Engineer: How does a small helical binder hold a surface crowded with arginines and lysines, whose charges are already well served by water? That is the problem at this site on the regulatory protein RecX from Thermotoga maritima.

The target sequence is: MDYYQWRKKNRGKKRNLQAKKPLNYALRLLKYRVRFEDELRERLKKQGFADEEVESTITTLKKQGYLDDEKAAYLFALDEMRLKLFGPRVVKMKLKSLGVDEEIIERAIEKALEEIDFHEELKRLKGRFKDRWELRDYLYRRGFDSSLIEEILNKIDGGEE

The starting minibinder is: GLTPEQQTEKDIKEHKKGFEEAMEMHKNGENVDDVINELERVASEVLDTQIYVQEQGLPEEKEKEYMELLKMMKMAIDLALDLVMN

Modelled complex:
């Protein structure tokens, strides 16, 4: 086998191996964080996989439990509200921007609100604000509505010595 | 306090710095998982800034300018994630 024949035979093989399986690419992405169906679909399309392969991959991942927008949206909402202290309005906007269905978003936020005690999460912030107005404005800008803000602030004031 | 434009520009500078630091980690041979986690953290913060910008009622031209920059940053982060994973 001469040099040119050897080079042709070996030159293309590594590239084709990396492009063979949309499922393998998707699983690598999922190793690092939970992803939403539309988000993953867009990443697969950008890699150049055919539409049929993309949809087949999405279906397989859903069947195997690797994609579950309902569960992912709920966990996302919990983290956003607990760790970043974002309110429902902002969390809803983020989930919409990630391509999550409206009904899934509404259920996820509702479920997360049932599990979070904002009084406990906001105790750490109380000392950073000199008055109730500043704290109210801060919470409003983070996506809490007026009703929720008053509920939280009343618990903070009523729960102290 | 910062105006919405000042806050947005501060956040964009921080995102650029975070991205550059993650790529420096990669260049220095740091753990691949740590690099990817840092890139994902910056991506999450870019999304935070996108939502903030949309909520401030900024002049249309200014909002468009910031949103385009943030979209370009997201694209760069996604390309970097692919590079680091491969």
């Amino acid at each position: 086998m001469d040099y040119y024949q050897w080079r042709k035979k070996n030159r293309g093989k590594k590239r084709n191996l990396q492009a063979k399986k949309p499922l393998n690419y998707a699983l690598r992405l999922l190793k690092y964080r939970v992803r939403f169906e539309d988000e993953l679909r867009e990443r697969l399309k950008k890699q150049g996989f055919a539409d049929e392969e993309v949809e087949s991959t999405i279906t397989t991942l859903k069947k195997q439990g690797y994609l579950d927008d309902e569960k992912a949206a709920y966990l996302f909402a919990l983290d956003e509200m607990r760790l970043k202290l974002f309110g429902p309005r902002v969390v809803k906007m983020k989930l919409k921007s990630l391509g999550v269905d409206e009904e899934i978003i509404e259920r996820a936020i509702e479920k997360a609100l049932e599990e979070i005690d904002f009084h406990e999460e906001l105790k750490r912030l109380k000392g950073r604000f000199k008055d109730r107005w500043e704290l109210r404005d801060y919470l409003y800008r983070r996506g809490f509505d007026s009703s929720l803000i008053e509920e939280i602030l009343n618990k903070i004031d009523g729960g102290e010595e | 306090g910062l105006t919405p434009e000042q806050q947005t520009e501060k956040d964009i500078k921080e995102h650029k710095k975070g991205f550059e630091e993650a790529m420096e980690m990669h260049k220095n041979g740091e753990n691949v998982d740590d690099v990817i986690n840092e890139l994902e953290r910056v991506a999450s913060e870019v999304l935070d800034t996108q939502i903030y910008v949309q909520e401030q009622g900024l002049p249309e031209e200014k909002e468009k300018e910031y949103m385009e920059l943030l979209k370009m940053m997201k694209m760069a982060i996604d390309l970097a994630l692919d590079l680091v994973m491969n």

Analyst: The structures and binding outcomes here are all computed predictions, with nothing measured. Initially, the binder's second helix runs from target Tyr32 to Met93, while its third lies against target Tyr25, Arg28 and Arg43. Each variant is built on the current lead, the best design so far, and compared with it.

Engineer: Would p.Asp48Trp, p.Glu55Val and p.Asn86Gln make it bind any differently?

Analyst: Binder Asp48 forms salt bridges with target Lys84 and Lys94, Glu55 pairs with target Arg89, and the terminal Asn86 grazes target Arg28. The variant is predicted to bind more weakly. It shifts pose, putting Trp48 against target Ala72 and Leu75, perhaps because the lost bridges hold the original alignment.

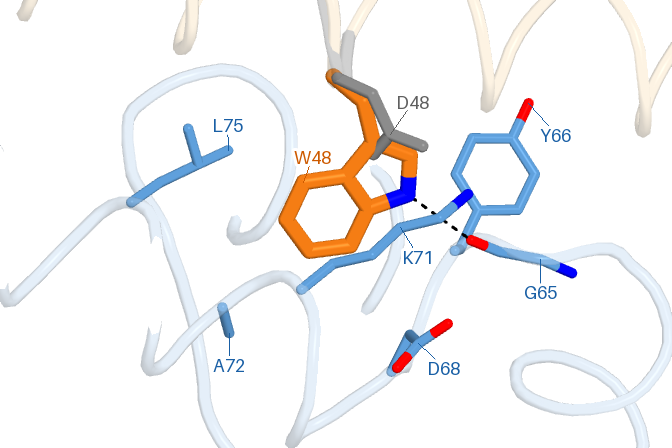
The p.Asp48Trp swap near target Lys71, Ala72 and Leu75, with the old side chain gray, the new one orange and target residues blue. Dashes in these pictures mark polar contacts in a single prediction; only those that persist from model to model count as bonds in the text.

Engineer: Do p.Ile36Val, p.Glu55Met and p.Met85Arg favour binding or disfavour it?

Analyst: Binder Ile36 rests on target Tyr32, Glu55 pairs with target Arg89, and Met85 lies against target Arg28 and Leu29. The swaps heavily disfavour predicted binding, and no reliable pose emerges. Removing an acid and adding arginine plausibly suits this basic surface poorly.

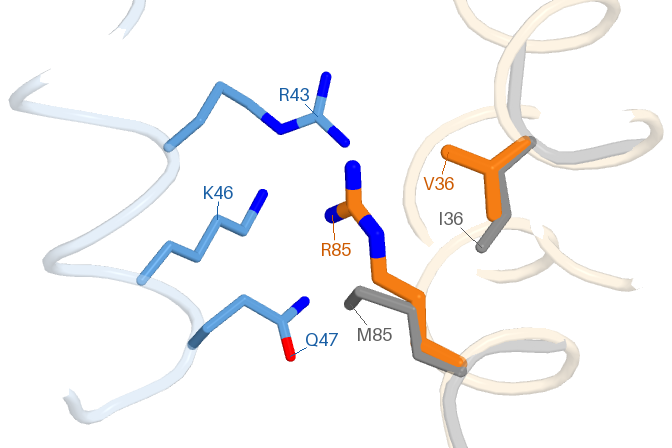
Binder p.Met85Arg and p.Ile36Val with target Arg43, Lys46 and Gln47.

Engineer: With p.Ile36Phe, p.Glu40Arg and p.Asn86Leu, is binding tightened or loosened?

Analyst: Binder Glu40 bridges target Arg33 and Arg35, while Ile36 and Asn86 meet target Tyr32 and Arg28. Modelled binding is greatly loosened, and the binder's placement becomes uncertain. I suspect the charge reversal, though it isn't isolated.

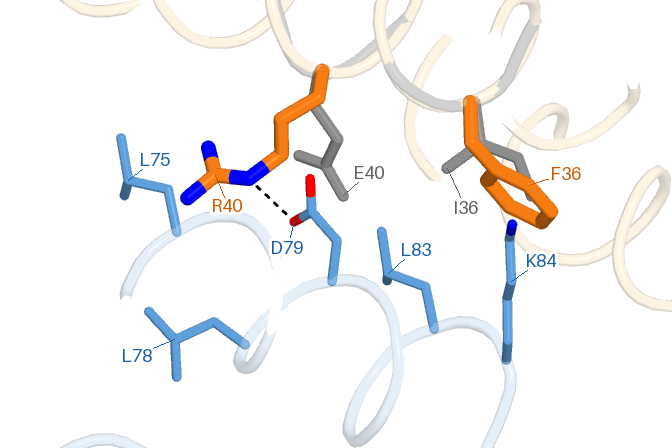
Binder p.Glu40Arg and p.Ile36Phe with target Leu75, Asp79 and Lys84.

Engineer: Are p.Ile36Val, p.Met72Asp and p.Met73Ile likely to strengthen binding?

Analyst: Binder Ile36 touches target Tyr32, but neither methionine, both on the third helix, has a steady partner. Yes, a slight gain is predicted, making this the current lead. Val36 keeps its contact, Asp72 bridges target Arg7, and both Asp72 and Ile73 engage target Tyr3, as does the binder's first helix. Recruiting the target's amino-terminal helix may explain the gain.

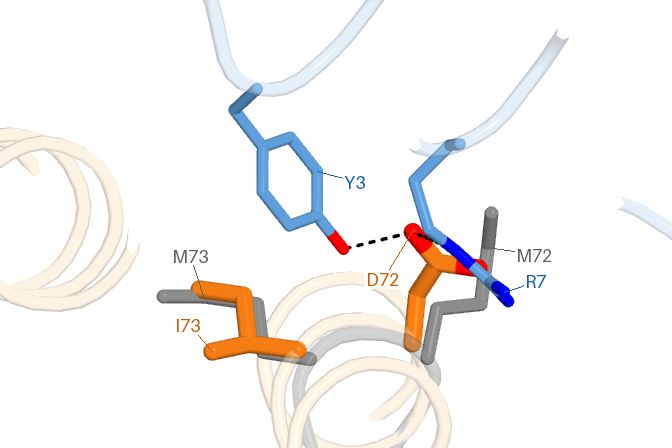
Binder p.Met72Asp and p.Met73Ile with target Tyr3 and Arg7.

Engineer: Would p.Leu47Asp, p.Ala76Val and p.Asn86Trp change how it binds?

Analyst: Binder Leu47 leans on target Lys94 and Leu98, Ala76 sits against target Tyr3 and Arg7, and Asn86 hydrogen-bonds to target Arg15 and Arg28. Far weaker binding is predicted. Without a dependable pose, lost hydrophobic contact and crowding are only guesses.

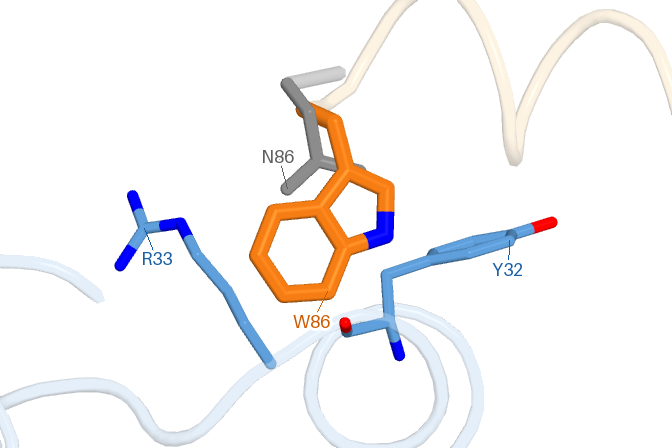
Binder p.Asn86Trp with target Tyr32 and Arg33.

Engineer: Does p.Leu79Asp favour binding or disfavour it?

Analyst: This third-helix leucine contacts target Trp6 and Asn10. The swap favours predicted binding and joins the current lead. Asp79 still touches Trp6 and adds salt bridges to target Arg7 and Lys46, so it probably uses positive charges that leucine cannot pair with.

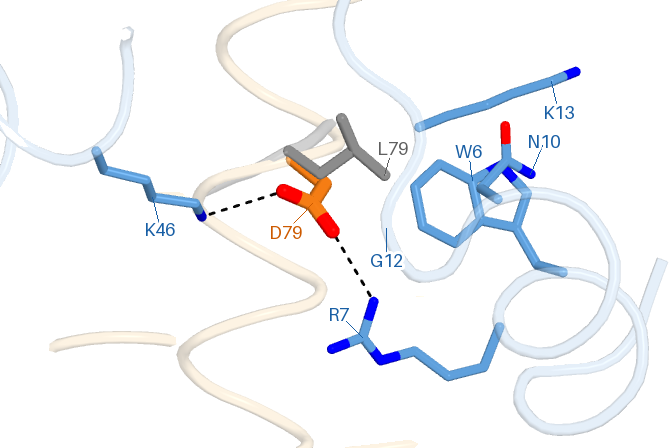
Binder p.Leu79Asp with target Trp6, Arg7, Asn10 and Lys46.

Engineer: Does p.Asp72Glu tighten or loosen the hold?

Analyst: Binder Asp72 now hydrogen-bonds to target Tyr3 and bridges Arg7 and Arg11. Predicted binding seems unchanged, so aspartate stays. Glutamate retains only the Arg7 bridge, suggesting that charge matters more here than exact geometry.

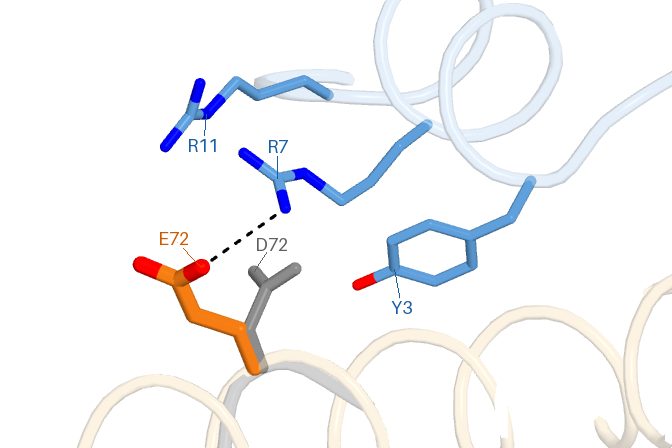
Binder p.Asp72Glu with target Tyr3, Arg7 and Arg11.

Engineer: Are p.Ile51Val, p.Met75Glu and p.Asn86Asp predicted to strengthen binding?

Analyst: Binder Ile51 rests on target Met93 and Lys94, Met75 skims target Arg7 and Lys46, and Asn86 meets the target loop around Leu17. No, the set is predicted to be neutral and isn't kept. Val51 holds the same partners, while Glu75 and Asp86 pair with target Arg7 and Lys20. Binder Asp79 loses its Lys46 bridge, so gains and losses may cancel.

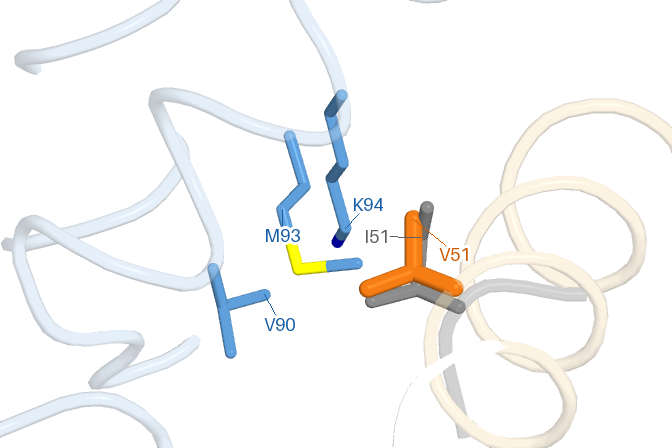
Binder p.Ile51Val with target Val90, Met93 and Lys94.

Engineer: Would p.Lys16Val, p.Glu40Tyr and p.Glu55Ser leave binding any different?

Analyst: Binder Lys16, on the first helix, touches target Tyr3, and the glutamates pair with target Arg33, Arg35 and Arg89. Yes, computed binding is much weaker. Val16 keeps its contact and Tyr40 reaches target Tyr32, Arg33 and Arg43, but Ser55 hardly touches anything. The new contacts apparently cannot replace the glutamates' salt bridges.

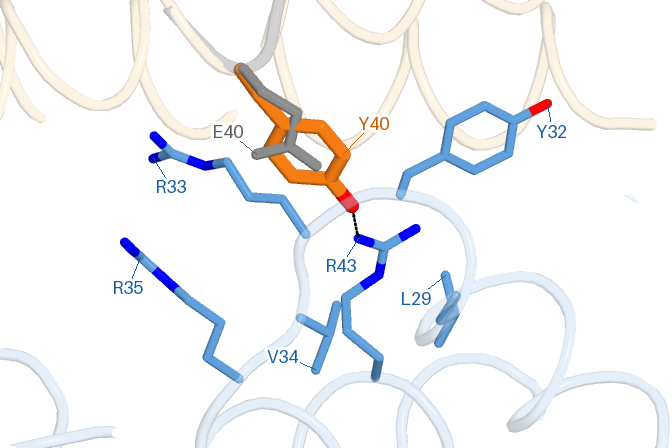
Binder p.Glu40Tyr with target Tyr32, Arg33, Arg35 and Arg43.

Engineer: Do p.Val36Arg, p.Asp72Trp and p.Ala80Ile work for binding or against it?

Analyst: Binder Val36 and Ala80 sit against target Tyr32 and Trp6, and Asp72 bridges target Arg7 and Arg11. The prediction goes strongly against them, with no trustworthy pose. Added bulk and a more positive charge could both contribute.

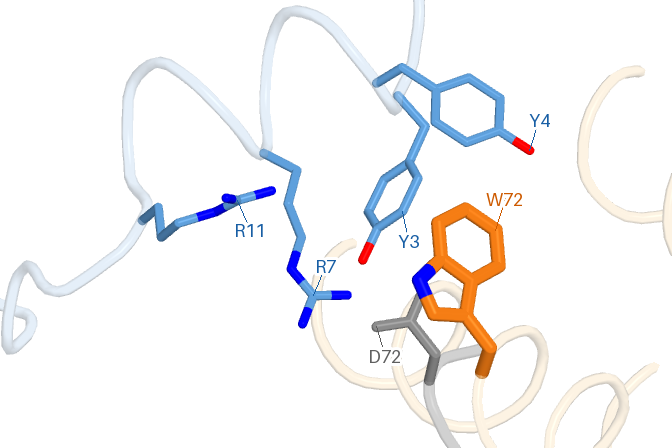
Binder p.Asp72Trp with target Tyr3, Tyr4, Arg7 and Arg11.

Engineer: With p.Ile51Val, p.Gln54Lys and p.Leu83Glu, is binding tighter or looser?

Analyst: Binder Ile51 contacts target Met93 and Lys94, Gln54 grazes that methionine, and Leu83 lies along target Arg15. Modelled binding is seemingly neither, so the lead stands. Val51 preserves its contacts, while Lys54 and Glu83 only brush the target, probably too peripheral to matter.

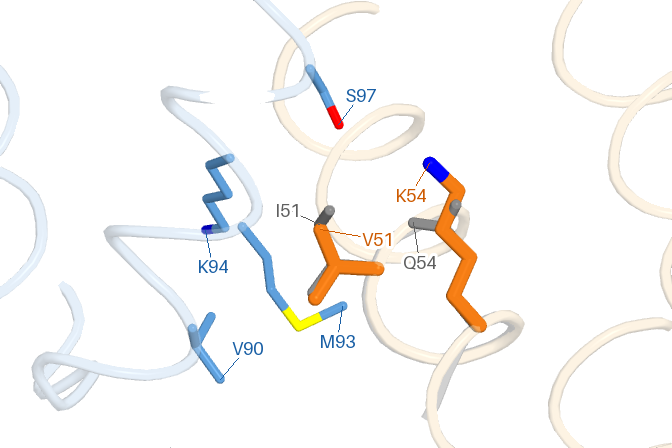
Binder p.Ile51Val and p.Gln54Lys with target Met93, Lys94 and Ser97.

Engineer: Is p.Lys16Ile likely to strengthen binding?

Analyst: The lysine lies against target Tyr3. No, the swap is probably neutral by prediction, and the lead is unchanged. Isoleucine touches the same ring, so either side chain's hydrocarbon may suffice.

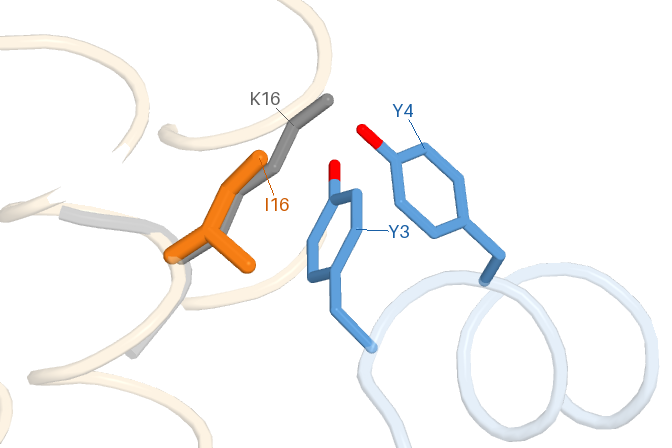
Binder p.Lys16Ile with target Tyr3 and Tyr4.

Engineer: Would a variant with p.Leu47Glu, p.Met75Asp and p.Ala76Leu bind differently?

Analyst: Binder Leu47 contacts target Lys94 and Leu98, Met75 skims target Arg7 and Lys46, and Ala76 meets target Tyr3 and Arg7. Yes, it is predicted to bind far more weakly. Asp75 bridges Lys46, but Glu47 has no steady partner. Leu76 spreads across the target's amino-terminal helix, and binder Asp72 loses its bonds to target Tyr3 and Arg11. Lost packing at 47 or crowding at 76 could be responsible.

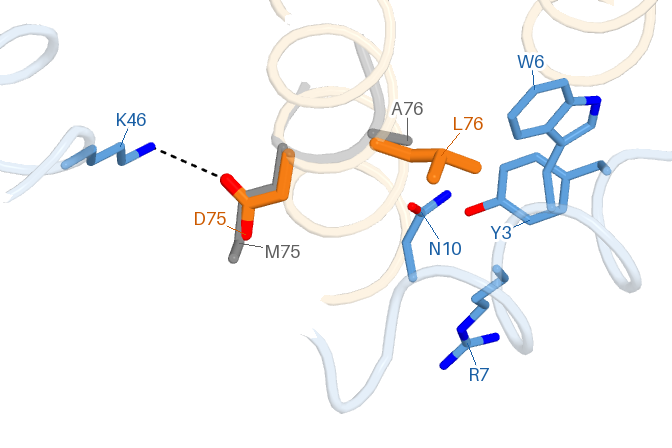
Binder p.Ala76Leu and p.Met75Asp with target Tyr3, Trp6, Arg7 and Lys46.

Engineer: Does p.Asn86Asp alone favour binding or disfavour it?

Analyst: The asparagine hydrogen-bonds to the backbone of target Asn16 and Gln18 and touches Leu17. Neither, the prediction suggests, so asparagine stays. Aspartate only grazes that loop, and a chain end may be too mobile to contribute much.

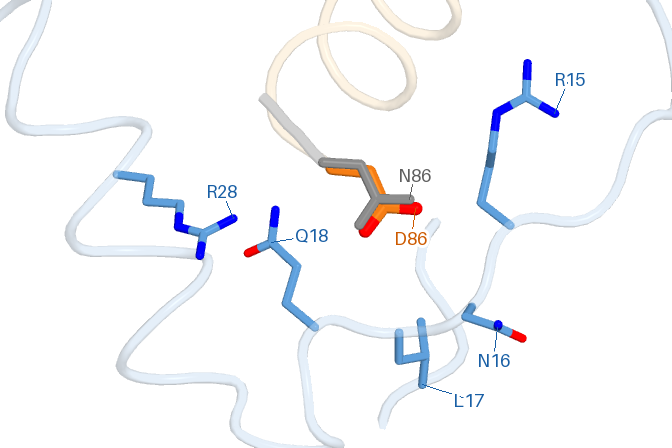
Binder p.Asn86Asp with target Asn16, Leu17 and Gln18.

Engineer: With p.Asp72Met, is binding tightened or loosened?

Analyst: That restores the starting residue where aspartate engages target Tyr3, Arg7 and Arg11. Binding looks loosened in the prediction, so aspartate remains. Methionine makes backbone hydrogen bonds but no salt bridges. Since glutamate is tolerated, negative charge is probably what counts.

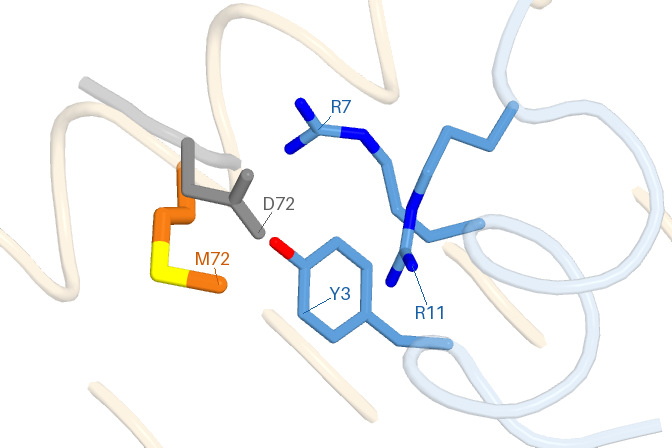
Binder p.Asp72Met with target Tyr3, Arg7 and Arg11.

Engineer: Are p.Lys16Ile, p.Leu69Glu and p.Leu81Ile likely to strengthen binding?

Analyst: Binder Lys16 touches target Tyr3, Leu69 has no steady partner, and Leu81 grazes target Arg43. Yes, predicted binding improves slightly, and this becomes the current lead. Ile16 contacts target Tyr3 and Tyr4, Glu69 brushes Tyr4, and Ile81 skims target Leu29 and Arg43. Binder Asp72 loses its hydrogen bonds to Tyr3. With p.Lys16Ile neutral alone, these contacts don't clearly explain the gain.

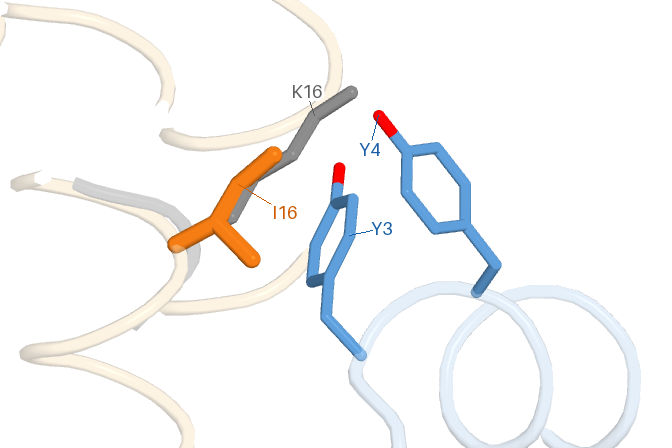
Binder p.Lys16Ile with target Tyr3 and Tyr4.

Engineer: Would p.Asp72Glu make any difference to this lead?

Analyst: Here the aspartate bridges target Arg7 and Arg11. No, essentially none is predicted, and the swap isn't kept. Glutamate touches Arg7 and bridges Arg11, again suggesting that either acid serves.

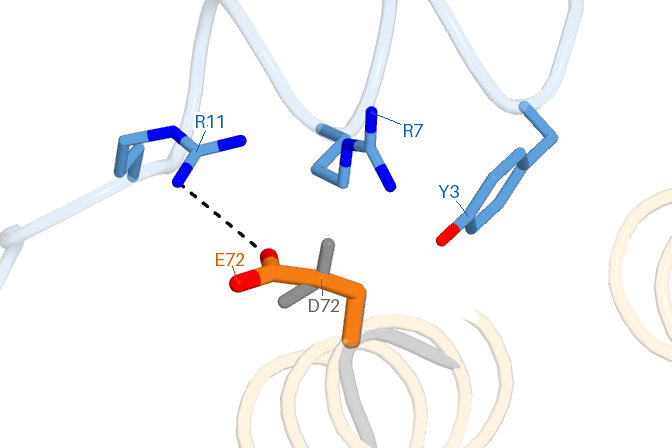
Binder p.Asp72Glu with target Tyr3, Arg7 and Arg11.

Engineer: Which design ranks highest overall?

Analyst: The one carrying p.Lys16Ile, p.Ile36Val, p.Leu69Glu, p.Met72Asp, p.Met73Ile, p.Leu79Asp and p.Leu81Ile. It is predicted to bind far better than the start, with a confidently modelled interface.

Its sequence is: GLTPEQQTEKDIKEHIKGFEEAMEMHKNGENVDDVVNELERVASEVLDTQIYVQEQGLPEEKEKEYMEELKDIKMAIDDAIDLVMN

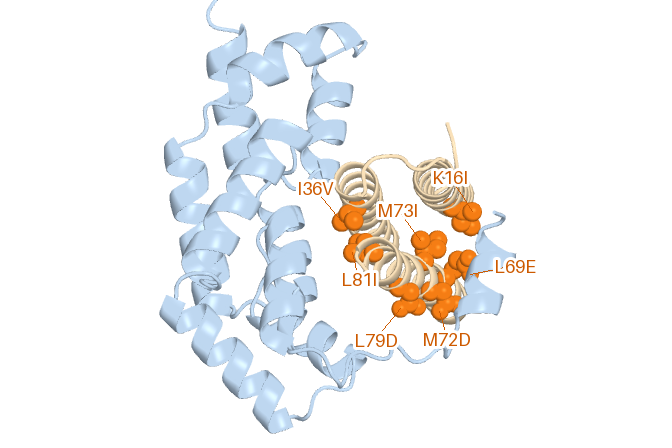
The whole final complex, with the target pale blue, the binder pale orange and side chains that differ from the start as orange spheres.

Engineer: So what does this target want from a binder?

Analyst: The predictions favour acids facing its basic side chains. Single swaps support aspartate at binder position 79, near target Lys46, and either acid at 72, near target Arg7 and Arg11. Binder Asp33, Glu40, Asp48, Glu55, Asp78 and Asp82 supply the other salt bridges. Placement seems to matter, since variants adding acids at 75, 83 or 86 bring no predicted gain.

Between the charges, the favoured design has nonpolar contacts. Binder Ile16, Phe19, Met23, Ile73, Ala76 and Ala80 cover target Tyr3 and Trp6, binder Val36 and Met85 meet target Tyr32, and binder Leu47 and Ile51 lie around target Lys94.

The predictions argue against removing the acid at binder position 72. They also discourage losing the acids at 40, 48 or 55, putting arginine at 36, 40 or 85, charging 47, or enlarging the alanines at 76 and 80, though these warnings rest on combined swaps and remain inferences.